The target was ribonuclease P protein component 2: MKALKPTMREKKRYLLVEGNDLRKNVEKAILDFIGVLGFSKIGLEWIKEDKNSAVISVNREMIDSVRASLCIWPKKMEVKMVSGTLKGLRTKVHKI

The starting nanobody, numbered sequentially along its chain, was: QVQLQESGGGLVQAGGSLRLSCAASGSTSSINAMGWYRQAPGKEREFVAAIFNNGNTRYRDSVKGRFTISRDNAKNTVYLQMNSLKPEDTAVYYCAAVTIEGGRATKYWGQGTQVTVSS

All structures and binding outcomes described here were computed rather than measured.

The first candidate replaced R with H at position 58, in the binder's CDR2. Against the target, it was predicted to perform on par with the starting design, which remained the incumbent. R58 had hydrogen-bonded to the backbone of target D32, whereas H58 bonded to the backbone of target F33 and G35. Meanwhile, binder F47 lost contact with target F33, and binder I100 with target R67, so gains and losses may have cancelled.

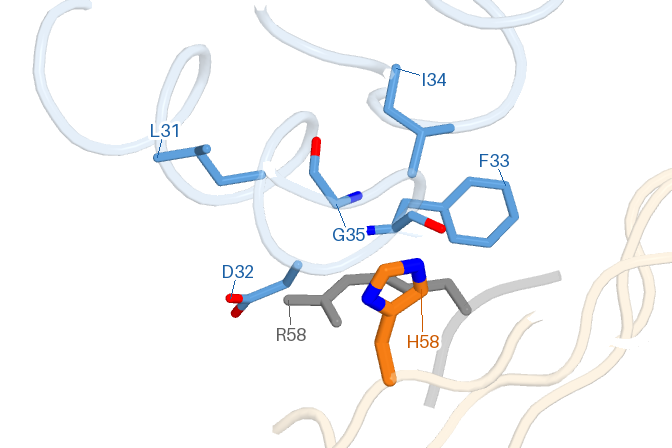
R to H at position 58 beside target L31 through G35, with the old side chain gray, the new one orange and target residues blue. Each close-up shows one of several predicted models, with close polar atoms joined by dashes; a bond that most other predictions lack is treated as absent in the text.

Next came I to F at position 100, in CDR3. The change was predicted to hurt binding and was dropped. I100 had rested against target R67, but the phenylalanine could not be placed reliably. A rigid ring may fit here less easily than a branched aliphatic chain, though no contacts confirmed this.

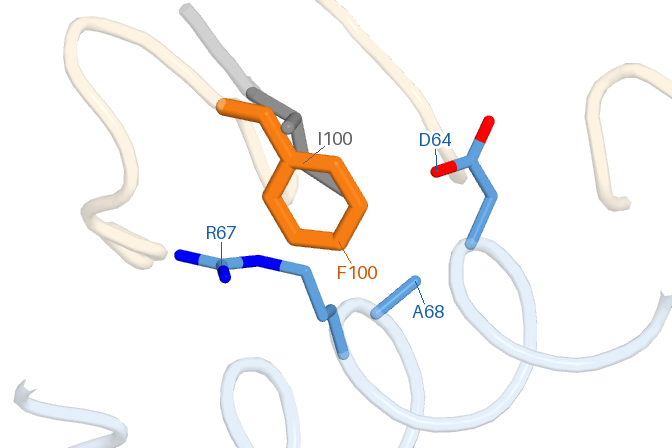
I to F at position 100, with the variant laid onto the earlier design's pose beside target D64, R67 and A68.

For V to I at position 98, also in CDR3, the takeaway was that predicted binding held steady, and the incumbent stayed. V98 had made nonpolar contact with target A68, C71 and I72. Isoleucine keeps that chemistry while adding a carbon, which may explain the tolerance, although its placement was uncertain.

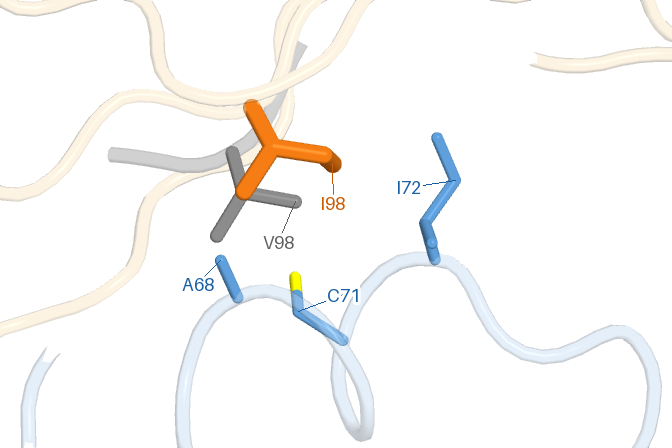
V to I at position 98, with target A68, C71 and I72.

Set against the incumbent, N to W at position 32, in CDR1, came out far better in the prediction and was carried forward. N32 had reached only target D64, while W32 lay across D64, S65 and A68, suggesting that the broad indole ring covered helical surface a small amide could not. Elsewhere, binder A33 and A50 met target I72, and binder N56 bonded to the backbone of target F33. Binder Y37 and F47 lost their packing against target I72 and F33, respectively, and binder R58 lost its bond to the backbone of target D32.

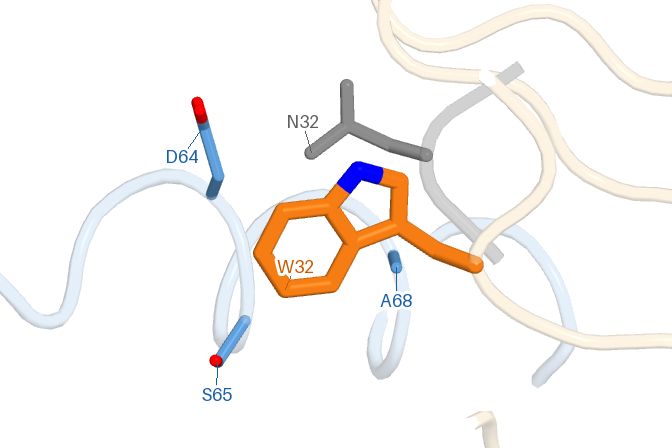
N to W at position 32, with target D64, S65 and A68.

The candidate with A to L at position 33, in CDR1, was predicted to perform worse than the incumbent and was set aside. A33 had touched target I72, whereas L33 met target F33 in a shifted pose. Binder E44 gained a salt bridge to target K75, but the recently formed contacts of binder A50 and N56 disappeared, as did that of binder F47 with target P74. Leucine probably needed more room than the existing pose offered.

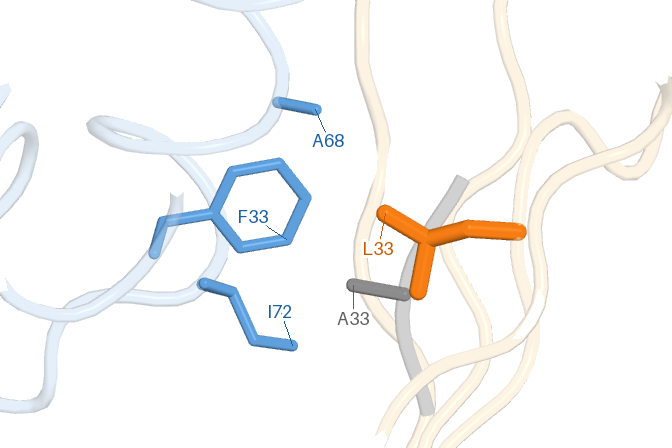
A to L at position 33, with target F33, A68 and I72.

The G to D change at position 35, in CDR1, was predicted to hurt binding severely, so glycine stayed. Binder G35 had only grazed target I72, and the aspartate had no dependable placement. One plausible cost was burying a carboxylate beside a hydrophobic side chain, where it would lose water without gaining a polar partner.

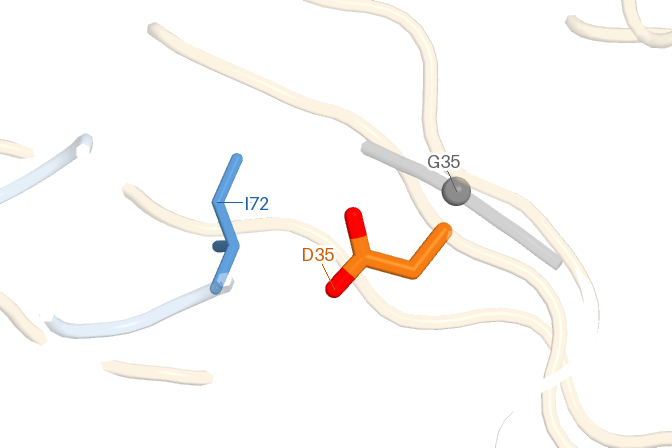
G to D at binder position 35, with target I72.

With G to S at position 103, in CDR3, predicted binding deteriorated, and the incumbent stood. Both residues hydrogen-bonded to target R67 through their own backbone, so the serine side chain added no contact. Binder A33 lost target I72 and binder I100 lost target A68, perhaps because the loop settled differently without glycine's flexibility.

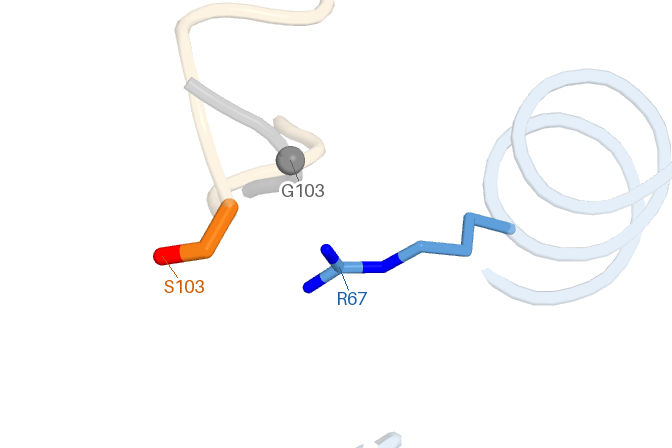
G to S at position 103, with target R67.

R to H at position 58 was then tried on the incumbent carrying W32. The computed result was far better, and this candidate took over. R58 had formed a salt bridge with target D32. H58 hydrogen-bonded to that residue instead and nestled against target F33, W73 and P74, while binder F52 gained target S69. A compact polar ring seemingly suited this mix of acidic and ring-shaped side chains. The same replacement had been neutral alongside binder N32, so its value depended on a residue in another loop.

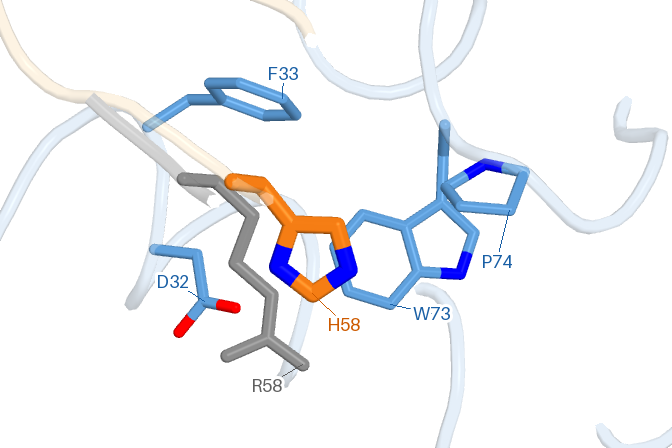
R to H at position 58, with target D32, F33, W73 and P74.

Against the target, the variant with H to N at position 58 was predicted to perform better than the incumbent, and it succeeded it. The pose shifted as N58 left target W73 and P74, hydrogen-bonded to the backbone of target D32 and F33, and touched target I34. An amide both donates and accepts hydrogen bonds, which probably suited this stretch of main chain. Binder A33 moved from target I72 to F33, binder F47 moved from target P74 to F33, and binder Y37 exchanged its backbone bond with target I72 for packing against that residue.

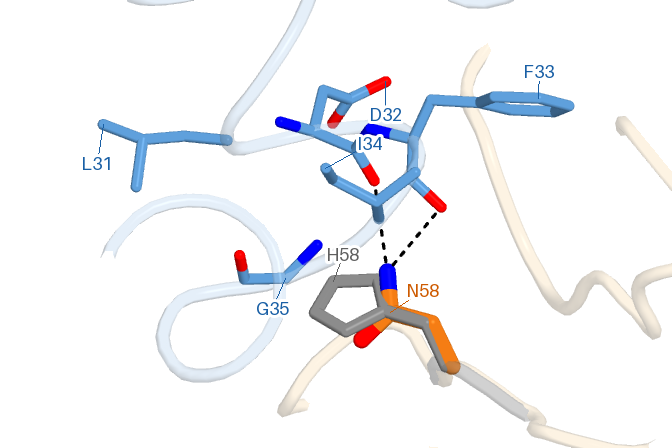
H to N at position 58, with the old binder laid onto the new pose beside target L31 through G35.

The W to N change at position 32 was predicted to hurt binding greatly and was not kept. Where W32 had covered target D64, S65 and A68, asparagine only brushed D64 and A68. Binder V98 gained target C71, but the ring evidently still mattered in the shifted pose.

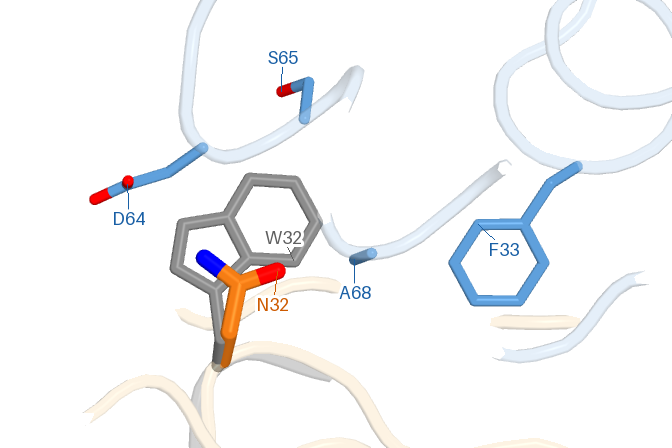
W to N at position 32, with target F33, D64, S65 and A68.

For N to M at position 58, the takeaway was a steep fall in predicted binding, so asparagine stayed. Methionine gave up the bonds to the backbone of target D32 and F33 and lay against target D32, W73 and P74. The pose shifted, drawing binder A33 and F47 off target F33, although binder W32 now reached it. Nonpolar contact appeared to be a poor substitute for the amide's hydrogen bonds.

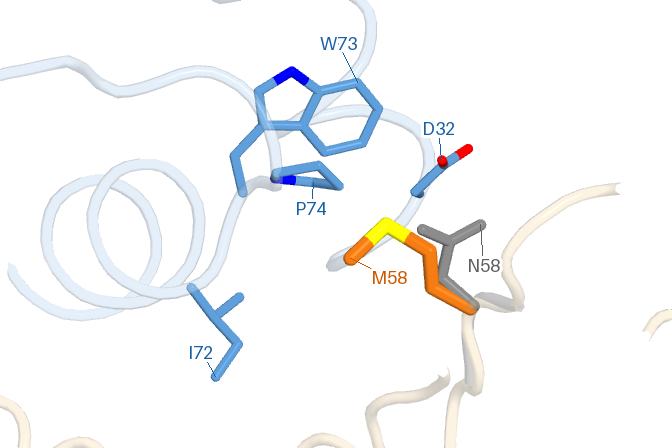
N to M at position 58, with the old binder laid onto the new pose beside target D32, I72, W73 and P74.

Compared with the incumbent, W to S at position 32 was computed to be far worse and was discarded. Serine held no consistent contact with the target, leaving the patch at D64, S65 and A68 without its covering ring. It was presumably too short, and a regained contact between binder I100 and target R67 did not compensate.

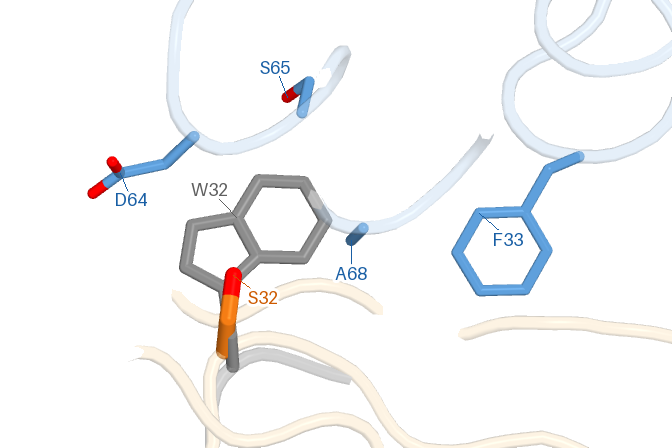
W to S at position 32, with target F33, D64, S65 and A68.

The candidate with W to R at position 32 was predicted to perform far worse than the incumbent, which kept its tryptophan. Arginine might seem a natural partner for the acidic target D64, yet it only skimmed that residue and lost target S65 and A68. Length and complementary charge apparently could not replace a broad aromatic face.

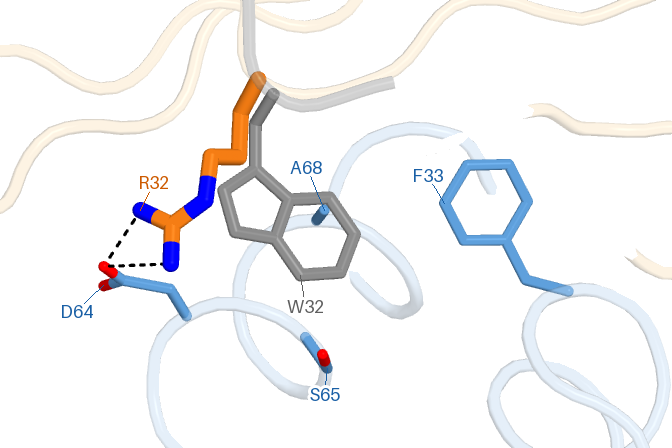
W to R at position 32, with target F33, D64, S65 and A68.

Changing N to V at position 58 hurt modelled binding, and the replacement was dropped. Valine touched target D32, F33 and W73, but its side chain could not reproduce asparagine's bonds to the backbone. As with methionine, the pose shifted and binder A33 and F47 left target F33, suggesting that those bonds helped set the orientation of the whole binder.

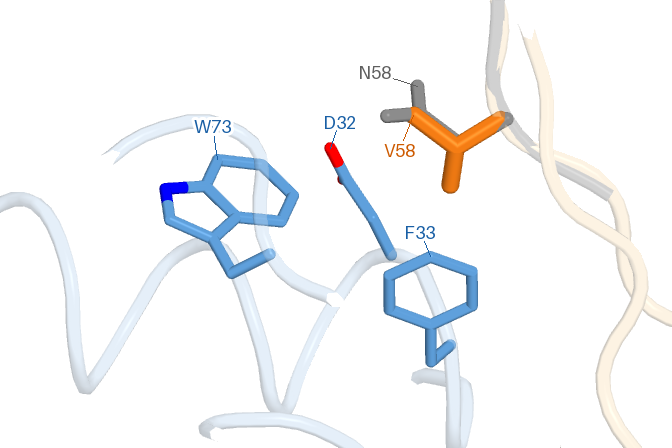
N to V at position 58, with the old binder laid onto the new pose beside target D32, F33 and W73.

With N to E at position 58, predicted binding deteriorated sharply, leaving the incumbent in place. Glutamate contacted target F33 and W73, but the backbone bonds vanished and the pose shifted much as it had with valine. Its negative charge also sat close to target D32, probably adding repulsion to those losses.

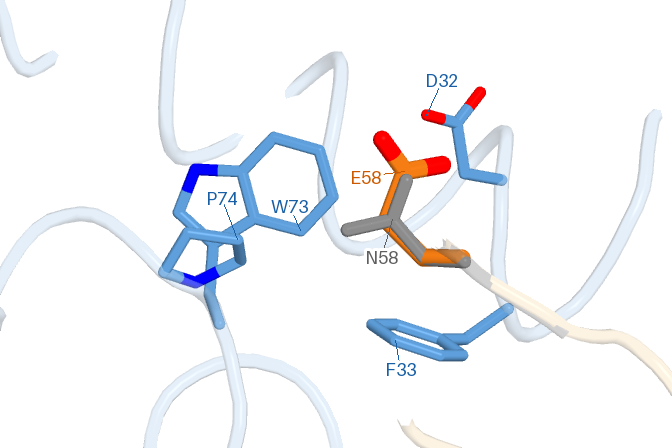
N to E at position 58, with the old binder laid onto the new pose beside target D32, F33, W73 and P74.

Relative to the incumbent, A to L at position 50, in CDR2, came out far worse in the prediction and was not retained. Both side chains touched target F33. With leucine, however, binder W32 and V98 also met that ring while binder F47 lost it, and binder K107 lost its bond to the backbone of target C71. The extra bulk may have unsettled a close fit.

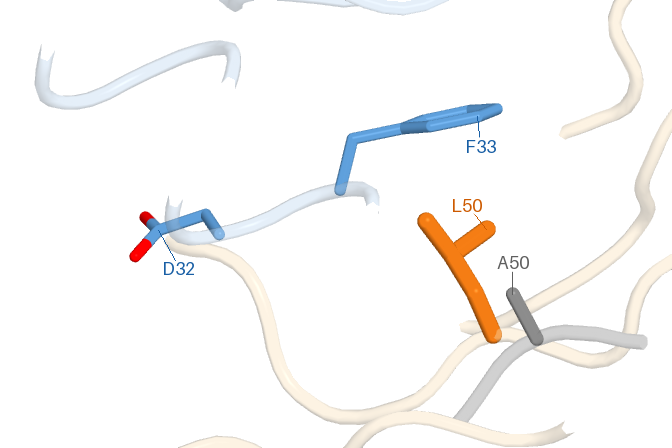
A to L at position 50, with target D32 and F33.

Against the target, the variant with T to I at position 106, in CDR3, was predicted to perform about as well as the incumbent, so threonine remained. Either residue made only glancing contact with target C71, which probably explains why exchanging a polar side chain for a hydrophobic one mattered little.

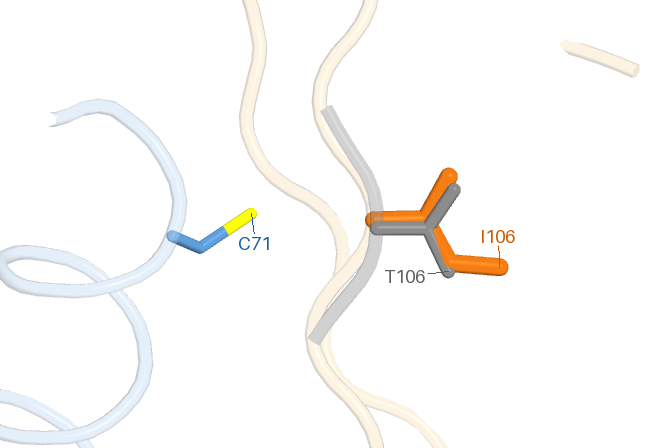
T to I at position 106, with target C71.

The G to L change at position 103 was predicted to hurt binding and was set aside. Leucine reached target V82, but the backbone hydrogen bond to target R67 passed from binder position 103 to its neighbour G102. Together with the serine result, this suggested that the loop favored a shape most easily adopted by glycine.

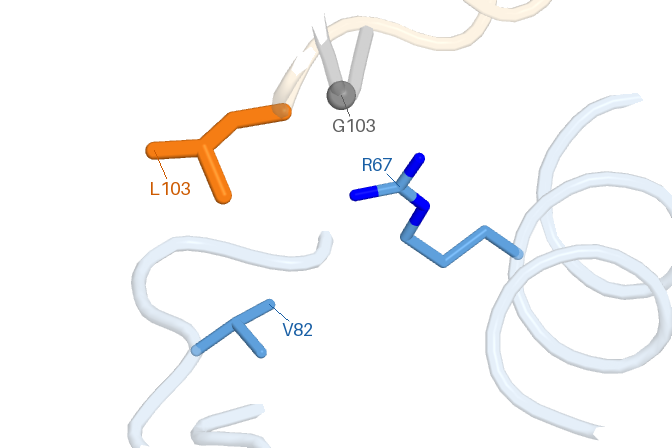
G to L at position 103, with target R67 and V82.

For F to H at position 52, in CDR2, the takeaway was weaker predicted binding, and phenylalanine stayed. F52 had leaned on target F33 and I34. H52 kept the I34 contact but bonded to the backbone of F33, while binder N58 lost its own bond to that backbone. Binder W32 gained target F33 and binder N58 gained target G35, but histidine seemed to have sacrificed hydrophobic contact merely to relocate a hydrogen bond.

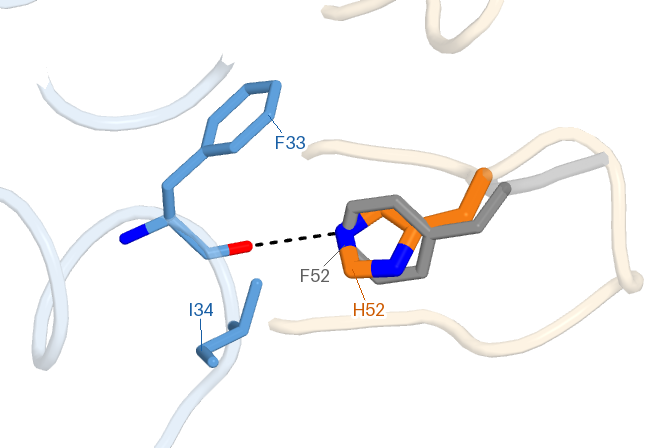
F to H at position 52, with target F33 and I34.

The best design overall carried N to W at position 32 and R to N at position 58, the latter reached by way of histidine. It was predicted to bind far better than the start, and its interface was modelled with confidence.

Its sequence was: QVQLQESGGGLVQAGGSLRLSCAASGSTSSIWAMGWYRQAPGKEREFVAAIFNNGNTNYRDSVKGRFTISRDNAKNTVYLQMNSLKPEDTAVYYCAAVTIEGGRATKYWGQGTQVTVSS

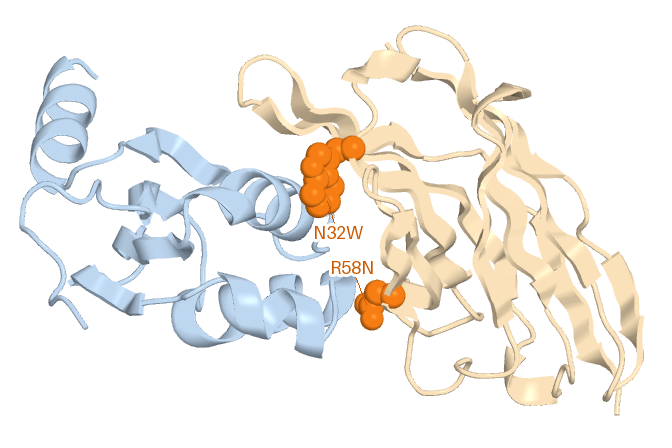
The whole final complex, with the target pale blue, the binder pale orange and the side chains that differ from the start, W32 and N58, as orange spheres.

The predictions favored a binder with a broad aromatic side chain at position 32 and a compact, neutral hydrogen-bonding one at position 58. Tryptophan at 32 covered target D64, S65 and A68, where asparagine, serine and arginine all fell far short. With that tryptophan present, asparagine did best at 58, engaging the backbone of target D32 and F33. Histidine outperformed arginine there, while methionine, valine and glutamate all lost ground to asparagine.

Around those positions, the favored interface was largely hydrophobic. Binder A33, F47, A50 and F52 gathered around target F33, and binder Y37, V98, K107 and W109 around target I72. In CDR3, K107 bonded to the backbone of target C71, and the backbone of G103 bonded to target R67. The predictions favored keeping small alanines at binder positions 33 and 50, phenylalanine at 52, isoleucine at 100 and glycine at 35 and 103, while isoleucine was tolerated without benefit at 98 and 106. They argued against crowding the small positions, placing an acidic side chain near target D32 or I72, and trading aromatic contact at binder positions 32 or 52 for a polar group.